# Reading a nanobody interface on a Paracoccus anti-sigma factor antagonist

The surface this nanobody covers on the Paracoccus anti-sigma factor antagonist is a patchwork of helix, strand and loop, with hydrophobic side chains lying among charged ones.

Target sequence: MFRITRPAAGRSCEIRLRTGRLTATNATAFRDQVYDLIDQGEDRLVVDLAAVDFIDSTAISALVGVLKRLGMRGEIVLCGLSGSVAGMFRITRMDKVFPVFADCAAASAALRGRS

Starting nanobody: EVQLVESGGGVVQPGGSLRLSCAASGFALEDYYLYWYRQAAGIERELIASILPGGFIDYVKSVKGRFTISRDNSENTMYLQMNSLRAEDTGLYYCAKRPHGWLAPSPNYRDDPDYWGQGTLVTVSS

Co-folded model of the target and the binder:
């Protein structure tokens, strides 16, 4: 379903989806696994959606759940959105809620490291 | 020009209530991450409440259940209703906004506020 990468030098946790679809069939499982990462102390998340070509309202609800679990001191950013997936974010107005980057290198660079 | 102007501070007894306002100009409040901070004498500013686009709200533990953040998009104004005030709530209260998050990449994206109000003083004393 997805791979998790924790760069040794950074504070960000990169979550790369390995599925073409994020929907009611897998979105809750994805959310619950990300909740576990947050509960273990990950507070800067990069979600790579490059492999995903379809999402539904359950997928959006899962991402909102992650945002709410992070709270005001955490941050989630998205990268790699296809045109159709980006369109879904625009229709639902989630493009105002989630920062989106063209690639995950840009997303990781944008998240604050502690120095 | 972007401006944030706080009002509604004052002197109140412990257990009392105050409602702070943050009037925004130069941008639409509903499009941005918005925050309330407070600063007691001799310590650093403390983030106490947030409201995000889409209406997602969070609080620090010390104010949760006593303070309520809200916004009125038609008045372009954010509010902080403070109930059950305590002496430790005394301080200068600021509203702040973060730079806009974009669907397209932005090299200027940051999670720190870029604009702050002047502050409104809240004093809780018996």
């Amino acid at each position: 379903m997805f791979r998790i990468t924790r760069p040794a030098a950074g504070r960000s946790c990169e979550i790369r989806l390995r599925t073409g679809r994020l929907t009611a069939t897998n979105a809750t499982a994805f959310r619950d696994q990300v909740y576990d990462l947050i509960d273990q102390g990950e507070d800067r998340l990069v979600v790579d959606l490059a492999a995903v070509d379809f999402i539904d309202s359950t997928a959006i609800s899962a991402l909102v759940g992650v945002l709410k679990r992070l709270g005001m001191r955490g941050e989630i950013v998205l990268c790699g959105l296809s045109g159709s997936v980006a369109g879904m974010f625009r229709i639902t107005r989630m493009d105002k809620v989630f920062p989106v980057f063209a690639d995950c290198a840009a997303a990781s660079a944008a998240l604050r490291g502690r120095s | 020009e972007v401006q944030l102007v706080e009002s509604g501070g004052g002197v109140v007894q412990p257990g009392g209530s105050l409602r702070l306002s943050c009037a925004a100009s130069g941008f639409a409040l509903e499009d941005y991450y918005l925050y309330w901070y407070r600063q007691a004498a001799g310590i650093e500013r403390e983030l106490i409440a947030s409201i995000l686009p889409g209406g997602f709200i969070d609080y620090v533990k010390s104010v949760k259940g006593r303070f309520t953040i809200s916004r009125d998009n038609s008045e372009n104004t954010m509010y902080l209703q403070m109930n059950s005030l305590r002496a430790e709530d005394t301080g200068l209260y600021y509203c702040a906004k973060r730079p806009h998050g974009w669907l397209a990449p932005s090299p200027n994206y940051r999670d720190d506020p870029d604009y702050w109000g002047q502050g409104t003083l809240v004093t809780v004393s018996s």

All structures and binding effects here are computed, not measured. Numbering runs sequentially along each chain rather than by an antibody scheme. Each mutant puts one substitution into the parent, meaning the best nanobody so far.

## F56K

Phe56 in CDR2 lies against target Val64, Lys68 and Val97. Set against the parent, the F56K mutant is predicted to bind less well. No reliable bound structure emerges, but lysine probably makes a poor partner for two valines and another positive charge.

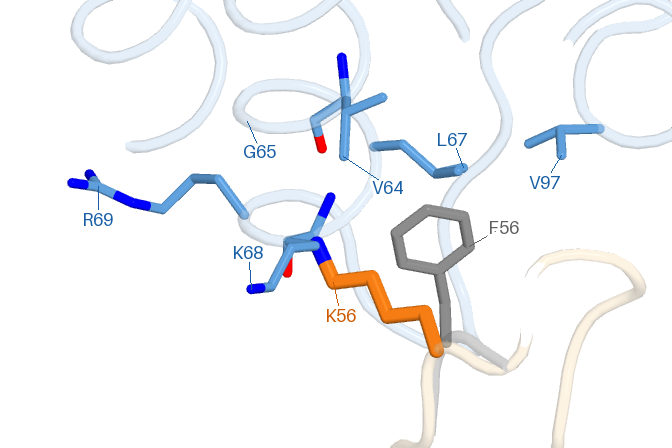
F56K near target Val64, Lys68 and Val97, overlaid on the parent's pose, with the old side chain gray, the new one orange and target residues blue. Here and below, any dashes link polar atoms that lie close in one sampled model; a bond that most other predictions lack is treated as absent in the text.

## F56W

Tryptophan offers a larger ring to the three target residues that Phe56 touches. With F56W applied, binding should weaken, according to the prediction. The mutant's placement is uncertain, so crowding is only a guess. Phe56 stays.

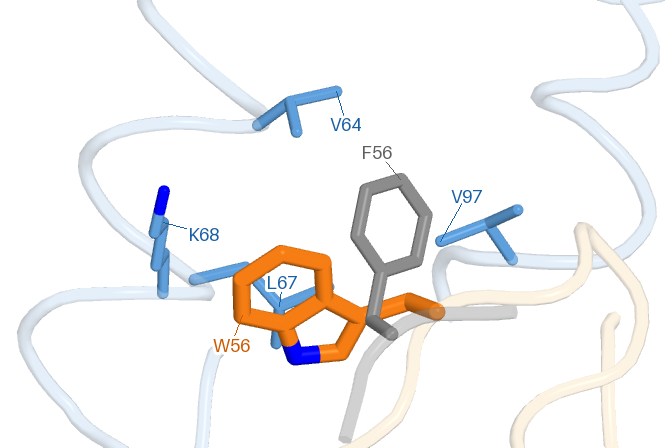
F56W beside target Val64, Leu67, Lys68 and Val97.

## D111G

Asp111 in CDR3 forms a salt bridge with target Arg44 and also sits near the negative charge of target Glu75. Swapped into the parent, D111G boosts predicted binding and is carried forward.

Gly111 only grazes target Arg114, but binder Leu103 gains a backbone hydrogen bond with target Val100, and the backbone of binder Arg110 bonds to target Arg114. Relieving the repulsion likely outweighs losing the salt bridge.

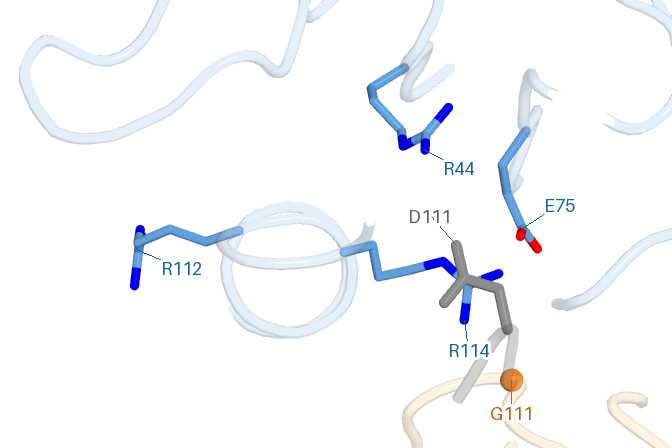
D111G with target Arg44, Glu75, Arg112 and Arg114.

## R98Y

Arg98 in CDR3 pairs with target Glu75 while lying close to the similarly positive target Arg114. My read on R98Y is a large loss in predicted affinity. The complex cannot be modelled with confidence, but the likely cost is the salt bridge, which neutral tyrosine cannot make.

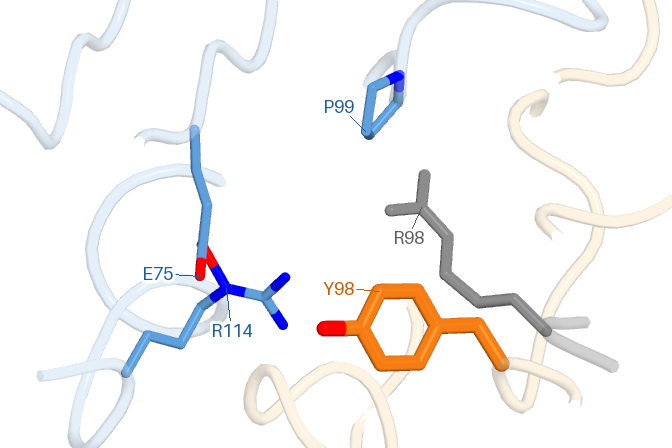
R98Y with target Glu75, Pro99 and Arg114.

## P53D

Pro53 in CDR2 rests against target Lys96. After P53D, the nanobody is expected to hold on far more loosely than the parent, and it finds no dependable pose. An acid beside a lysine looks attractive, but proline's nonpolar ring and its restraint on the loop may matter more.

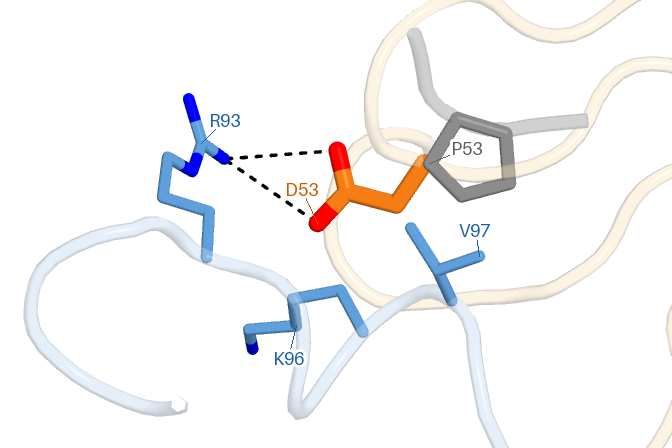
P53D near target Arg93, Lys96 and Val97.

## L103G

Leu103 in CDR3 makes a backbone-to-backbone hydrogen bond with target Val100. The modelled interaction of the L103G mutant loses strength against the parent. Gly103 merely brushes that valine. Glycine has the same backbone bonding groups, so I suspect its flexibility lets the loop slip.

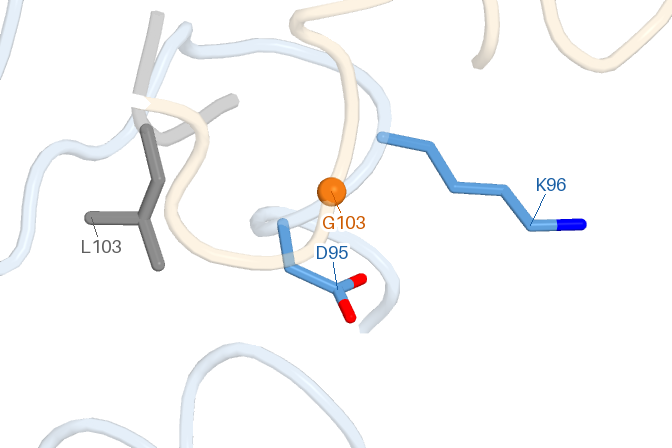
L103G near target Asp95 and Lys96, with the parent overlaid on the mutant's pose.

## A104I

Next along CDR3, Ala104 also bonds to the backbone of target Val100. Compared with the parent, A104I comes out ahead in predicted binding and becomes the new parent.

Ile104 keeps that bond, adds one to the backbone of target Ala102, and packs against target Val100 and Phe101. Binder Pro107 also meets target Ala106. A beta-branched side chain favors an extended backbone, so isoleucine plausibly supports the pairing while burying more nonpolar surface.

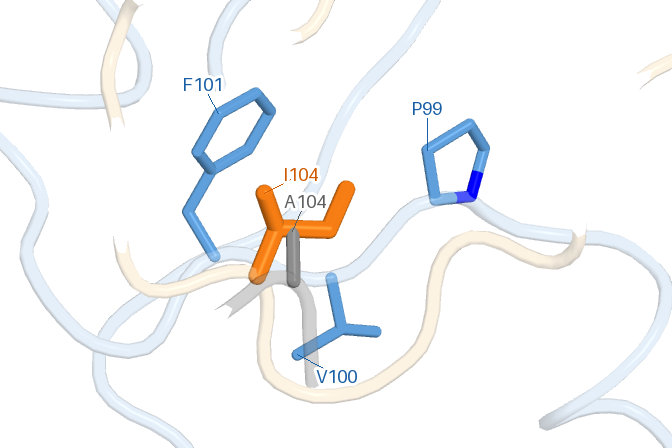
A104I beside target Pro99, Val100 and Phe101.

## H100L

His100 in CDR3 leans on target Lys96. When H100L is applied, binding is expected to weaken sharply. There is no trustworthy structure to inspect, though a flat, polar ring may suit the lysine's surroundings better than a branched hydrocarbon.

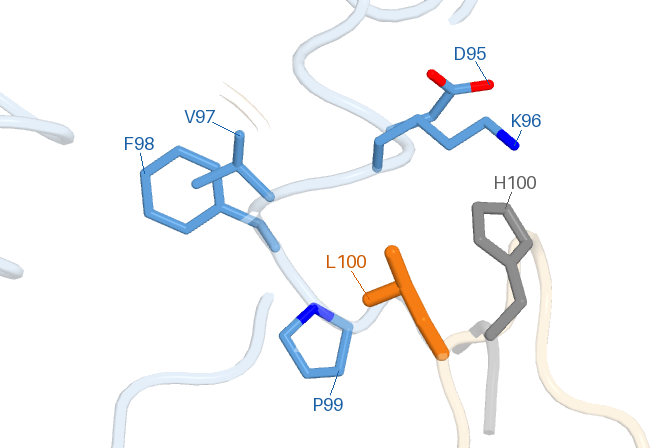
H100L with the target stretch from Asp95 to Pro99.

## Y33F

Tyr33 in CDR1 touches target Val97 and hydrogen-bonds to its backbone. Introduced into the parent, Y33F severely impairs computed binding and leaves the pose unresolved. Only the hydroxyl is removed, which points to that hydrogen bond as an anchor.

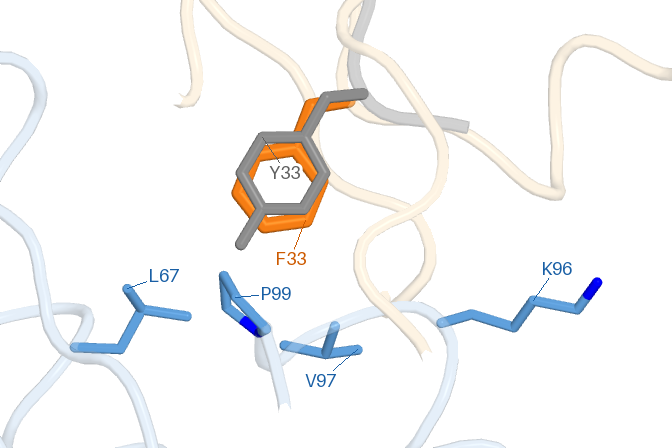
Y33F among target Leu67, Lys96, Val97 and Pro99.

## P105W

Pro105 in CDR3 makes only glancing contact with target Ala106. For P105W, the prediction is a large drop in affinity.

Trp105 reaches target Ala102, and binder Tyr109 picks up target Ala110. However, binder Gly101 loses its backbone bond with target Val100, and binder Trp102 leaves target Leu81 and Ala86. The proline probably shapes the loop for its neighbors.

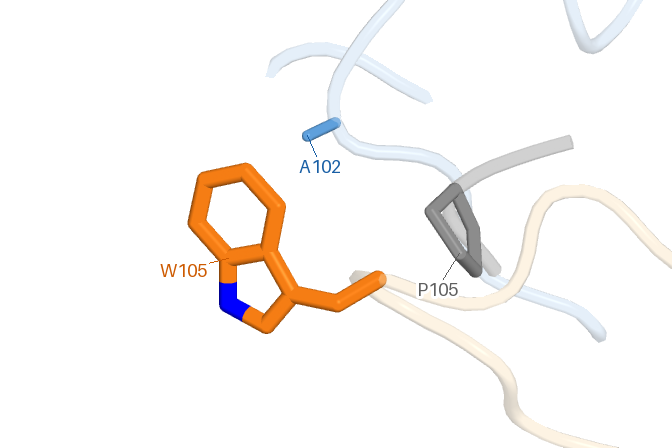
P105W next to target Ala102.

## F56W with Gly111 and Ile104

In the current parent, Phe56 still covers target Val64, Lys68 and Val97. After F56W, the modelled grip is looser than the parent's.

Trp56 retains only the lysine contact. Binder Tyr109 gains a hydrogen bond to target Glu75, but Ile104 loses its packing with target Val100 and its bond to target Ala102, and Pro107 leaves target Ala106. The larger ring seems to fit poorly enough to disturb CDR3.

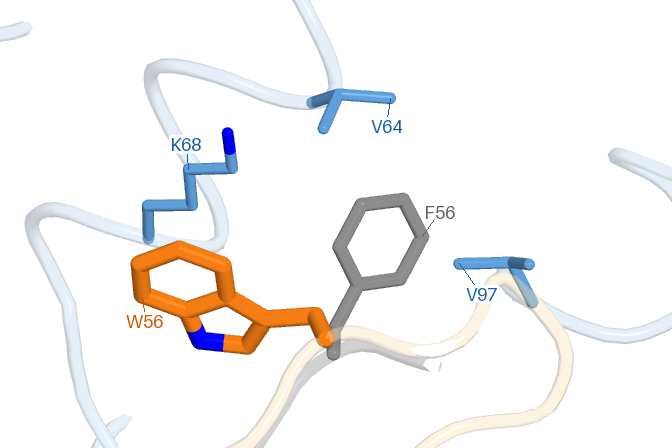
F56W with target Val64, Lys68 and Val97.

## D31P

Asp31 in CDR1 sits against target Lys96 and forms a salt bridge with it. Set beside the parent, the D31P mutant is far inferior in predicted binding, with no convincing docked arrangement. Proline removes the charge and may also distort the loop.

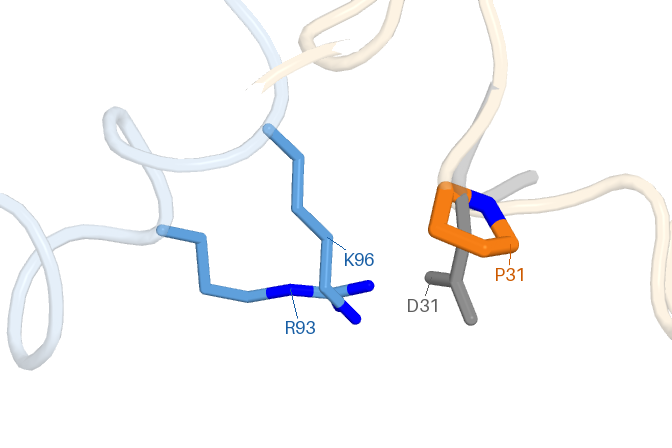
D31P near target Arg93 and Lys96, overlaid on the parent's pose.

## L103R

This substitution puts a charge on position 103, where leucine's backbone pairs with target Val100. With L103R in place, modelled binding should weaken greatly. No firm pose is available to explain why. Taken with the glycine result, it suggests that a sizable nonpolar side chain helps organize this part of CDR3.

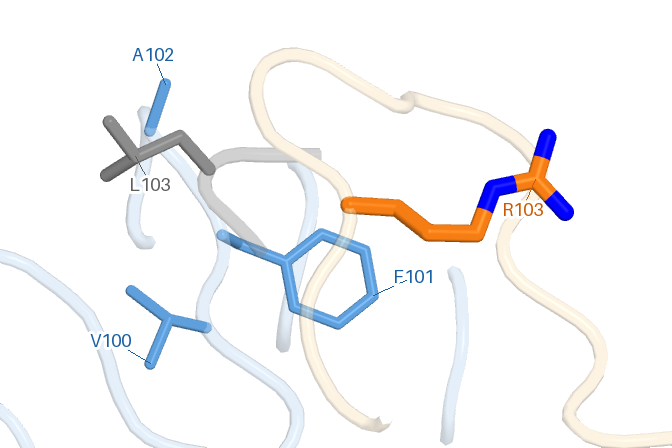
L103R near target Val100, Phe101 and Ala102, overlaid on the parent's pose.

## D31S

Here a small, neutral polar residue replaces Asp31, the salt-bridge partner of target Lys96. Swapped in, D31S reduces predicted binding.

Ser31 hydrogen-bonds to the lysine and binder Asp112 gains a salt bridge with target Arg114, while Ile104 stops packing against target Val100. The hydrogen bond is probably only a partial replacement for the charge pair.

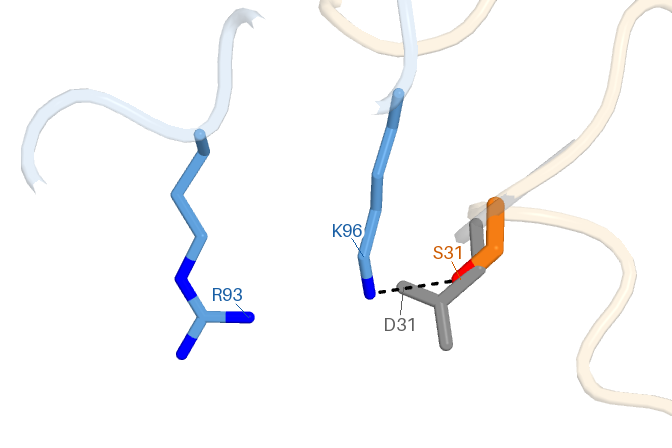
D31S with target Arg93 and Lys96.

## D58M

Asp58 in CDR2 contacts target Met72 and hydrogen-bonds to its backbone. I read D58M as a major loss in computed affinity. Its binding geometry is unclear. Methionine could offer nonpolar contact, but is unlikely to replace the carboxylate's bond to the target loop.

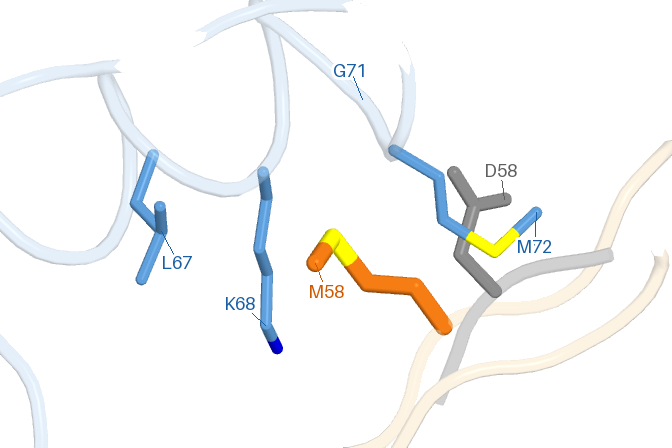
D58M near target Leu67, Lys68, Gly71 and Met72.

## I104Y

Ile104 bonds to the backbone of target Val100 and Ala102 and nestles against target Val100 and Phe101. The predicted interaction of the I104Y mutant is weaker than the parent's.

Tyr104 scarcely reaches the valine. Binder Trp102 and Pro107 lose target Arg90 and Ala106, respectively, although Tyr109 gains contacts with target Glu75 and Ala110. Since isoleucine beats both alanine and tyrosine, shape likely matters more than bulk.

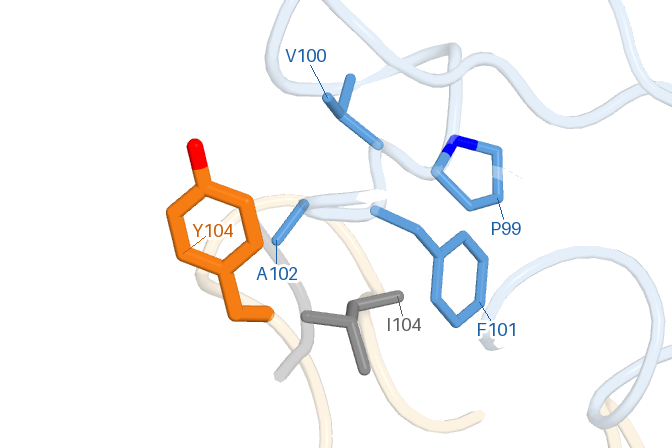
I104Y along target Pro99, Val100, Phe101 and Ala102.

## D31K

This substitution reverses the charge of Asp31, which pairs with target Lys96. After D31K, the nanobody is predicted to hold on much less tightly than the parent and cannot be placed reliably. Repulsion between the lysines is a reasonable explanation, consistent with neutral serine costing less.

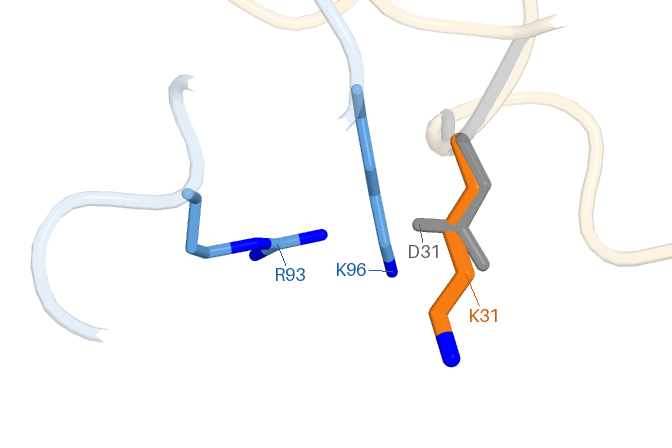
D31K near target Arg93 and Lys96, overlaid on the parent's pose.

## G111F

Gly111 has just a marginal contact with target Arg114. Placed in the parent, G111F greatly boosts predicted binding and is kept.

Phe111 packs against target Glu75, Val77, Pro99, Phe101, Ala110, Leu111 and Arg114. The ring appears to fill a mostly hydrophobic pocket with charged edges. That would explain the whole series: aspartate brings repulsion, glycine removes it, and phenylalanine adds buried surface.

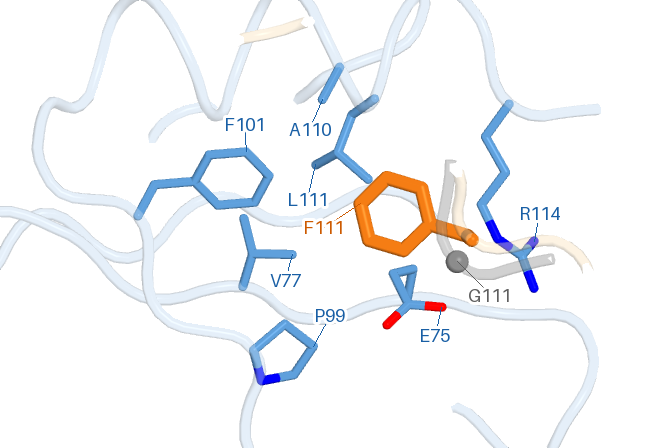
G111F with target Glu75, Val77, Pro99, Phe101, Ala110, Leu111 and Arg114.

## What this target wants from a binder

The best design overall carries A104I and D111F, the latter reached by way of glycine. It is predicted to bind far better than the start, with a confidently modelled interface.

Final nanobody: EVQLVESGGGVVQPGGSLRLSCAASGFALEDYYLYWYRQAAGIERELIASILPGGFIDYVKSVKGRFTISRDNSENTMYLQMNSLRAEDTGLYYCAKRPHGWLIPSPNYRFDPDYWGQGTLVTVSS

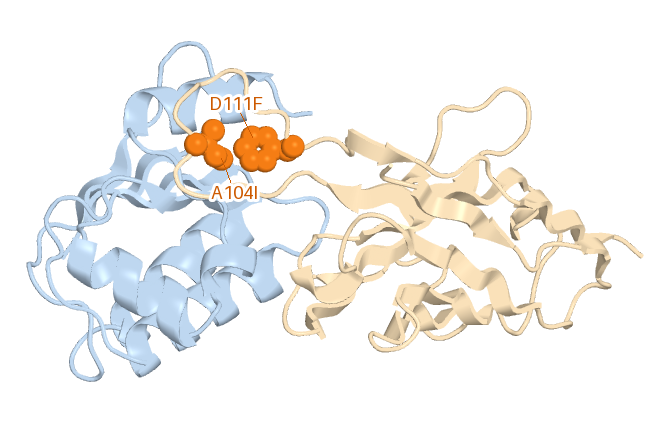
The final complex, with the target pale blue, the nanobody pale orange, and the A104I and D111F side chains as orange spheres.

In CDR3, the predictions favor phenylalanine at 111, against target Val77, Pro99 and Phe101, and a branched hydrophobe such as isoleucine at 104. Binder Gly101, Leu103 and Ile104 pair with the target backbone around Val100, probably helped by binder Pro105.

They also favor specific polar partners: an acid at binder 31 near target Lys96, the Tyr33 hydroxyl for the backbone of target Val97, Asp58 for the backbone of target Met72, and Arg98 for target Glu75. Asp31 still touches its lysine in the final model, though without the salt bridge. For packing, binder Phe56 suits target Val64 and Val97, while Pro53 and His100 suit target Lys96.

The predictions argue against an acid at binder 111, a positive charge at 31, 56 or 103, and oversized rings at 56, 104 or 105. They also discourage replacing Pro53 or Pro105, or trimming Leu103, since a side chain with few contacts may still hold its loop in shape.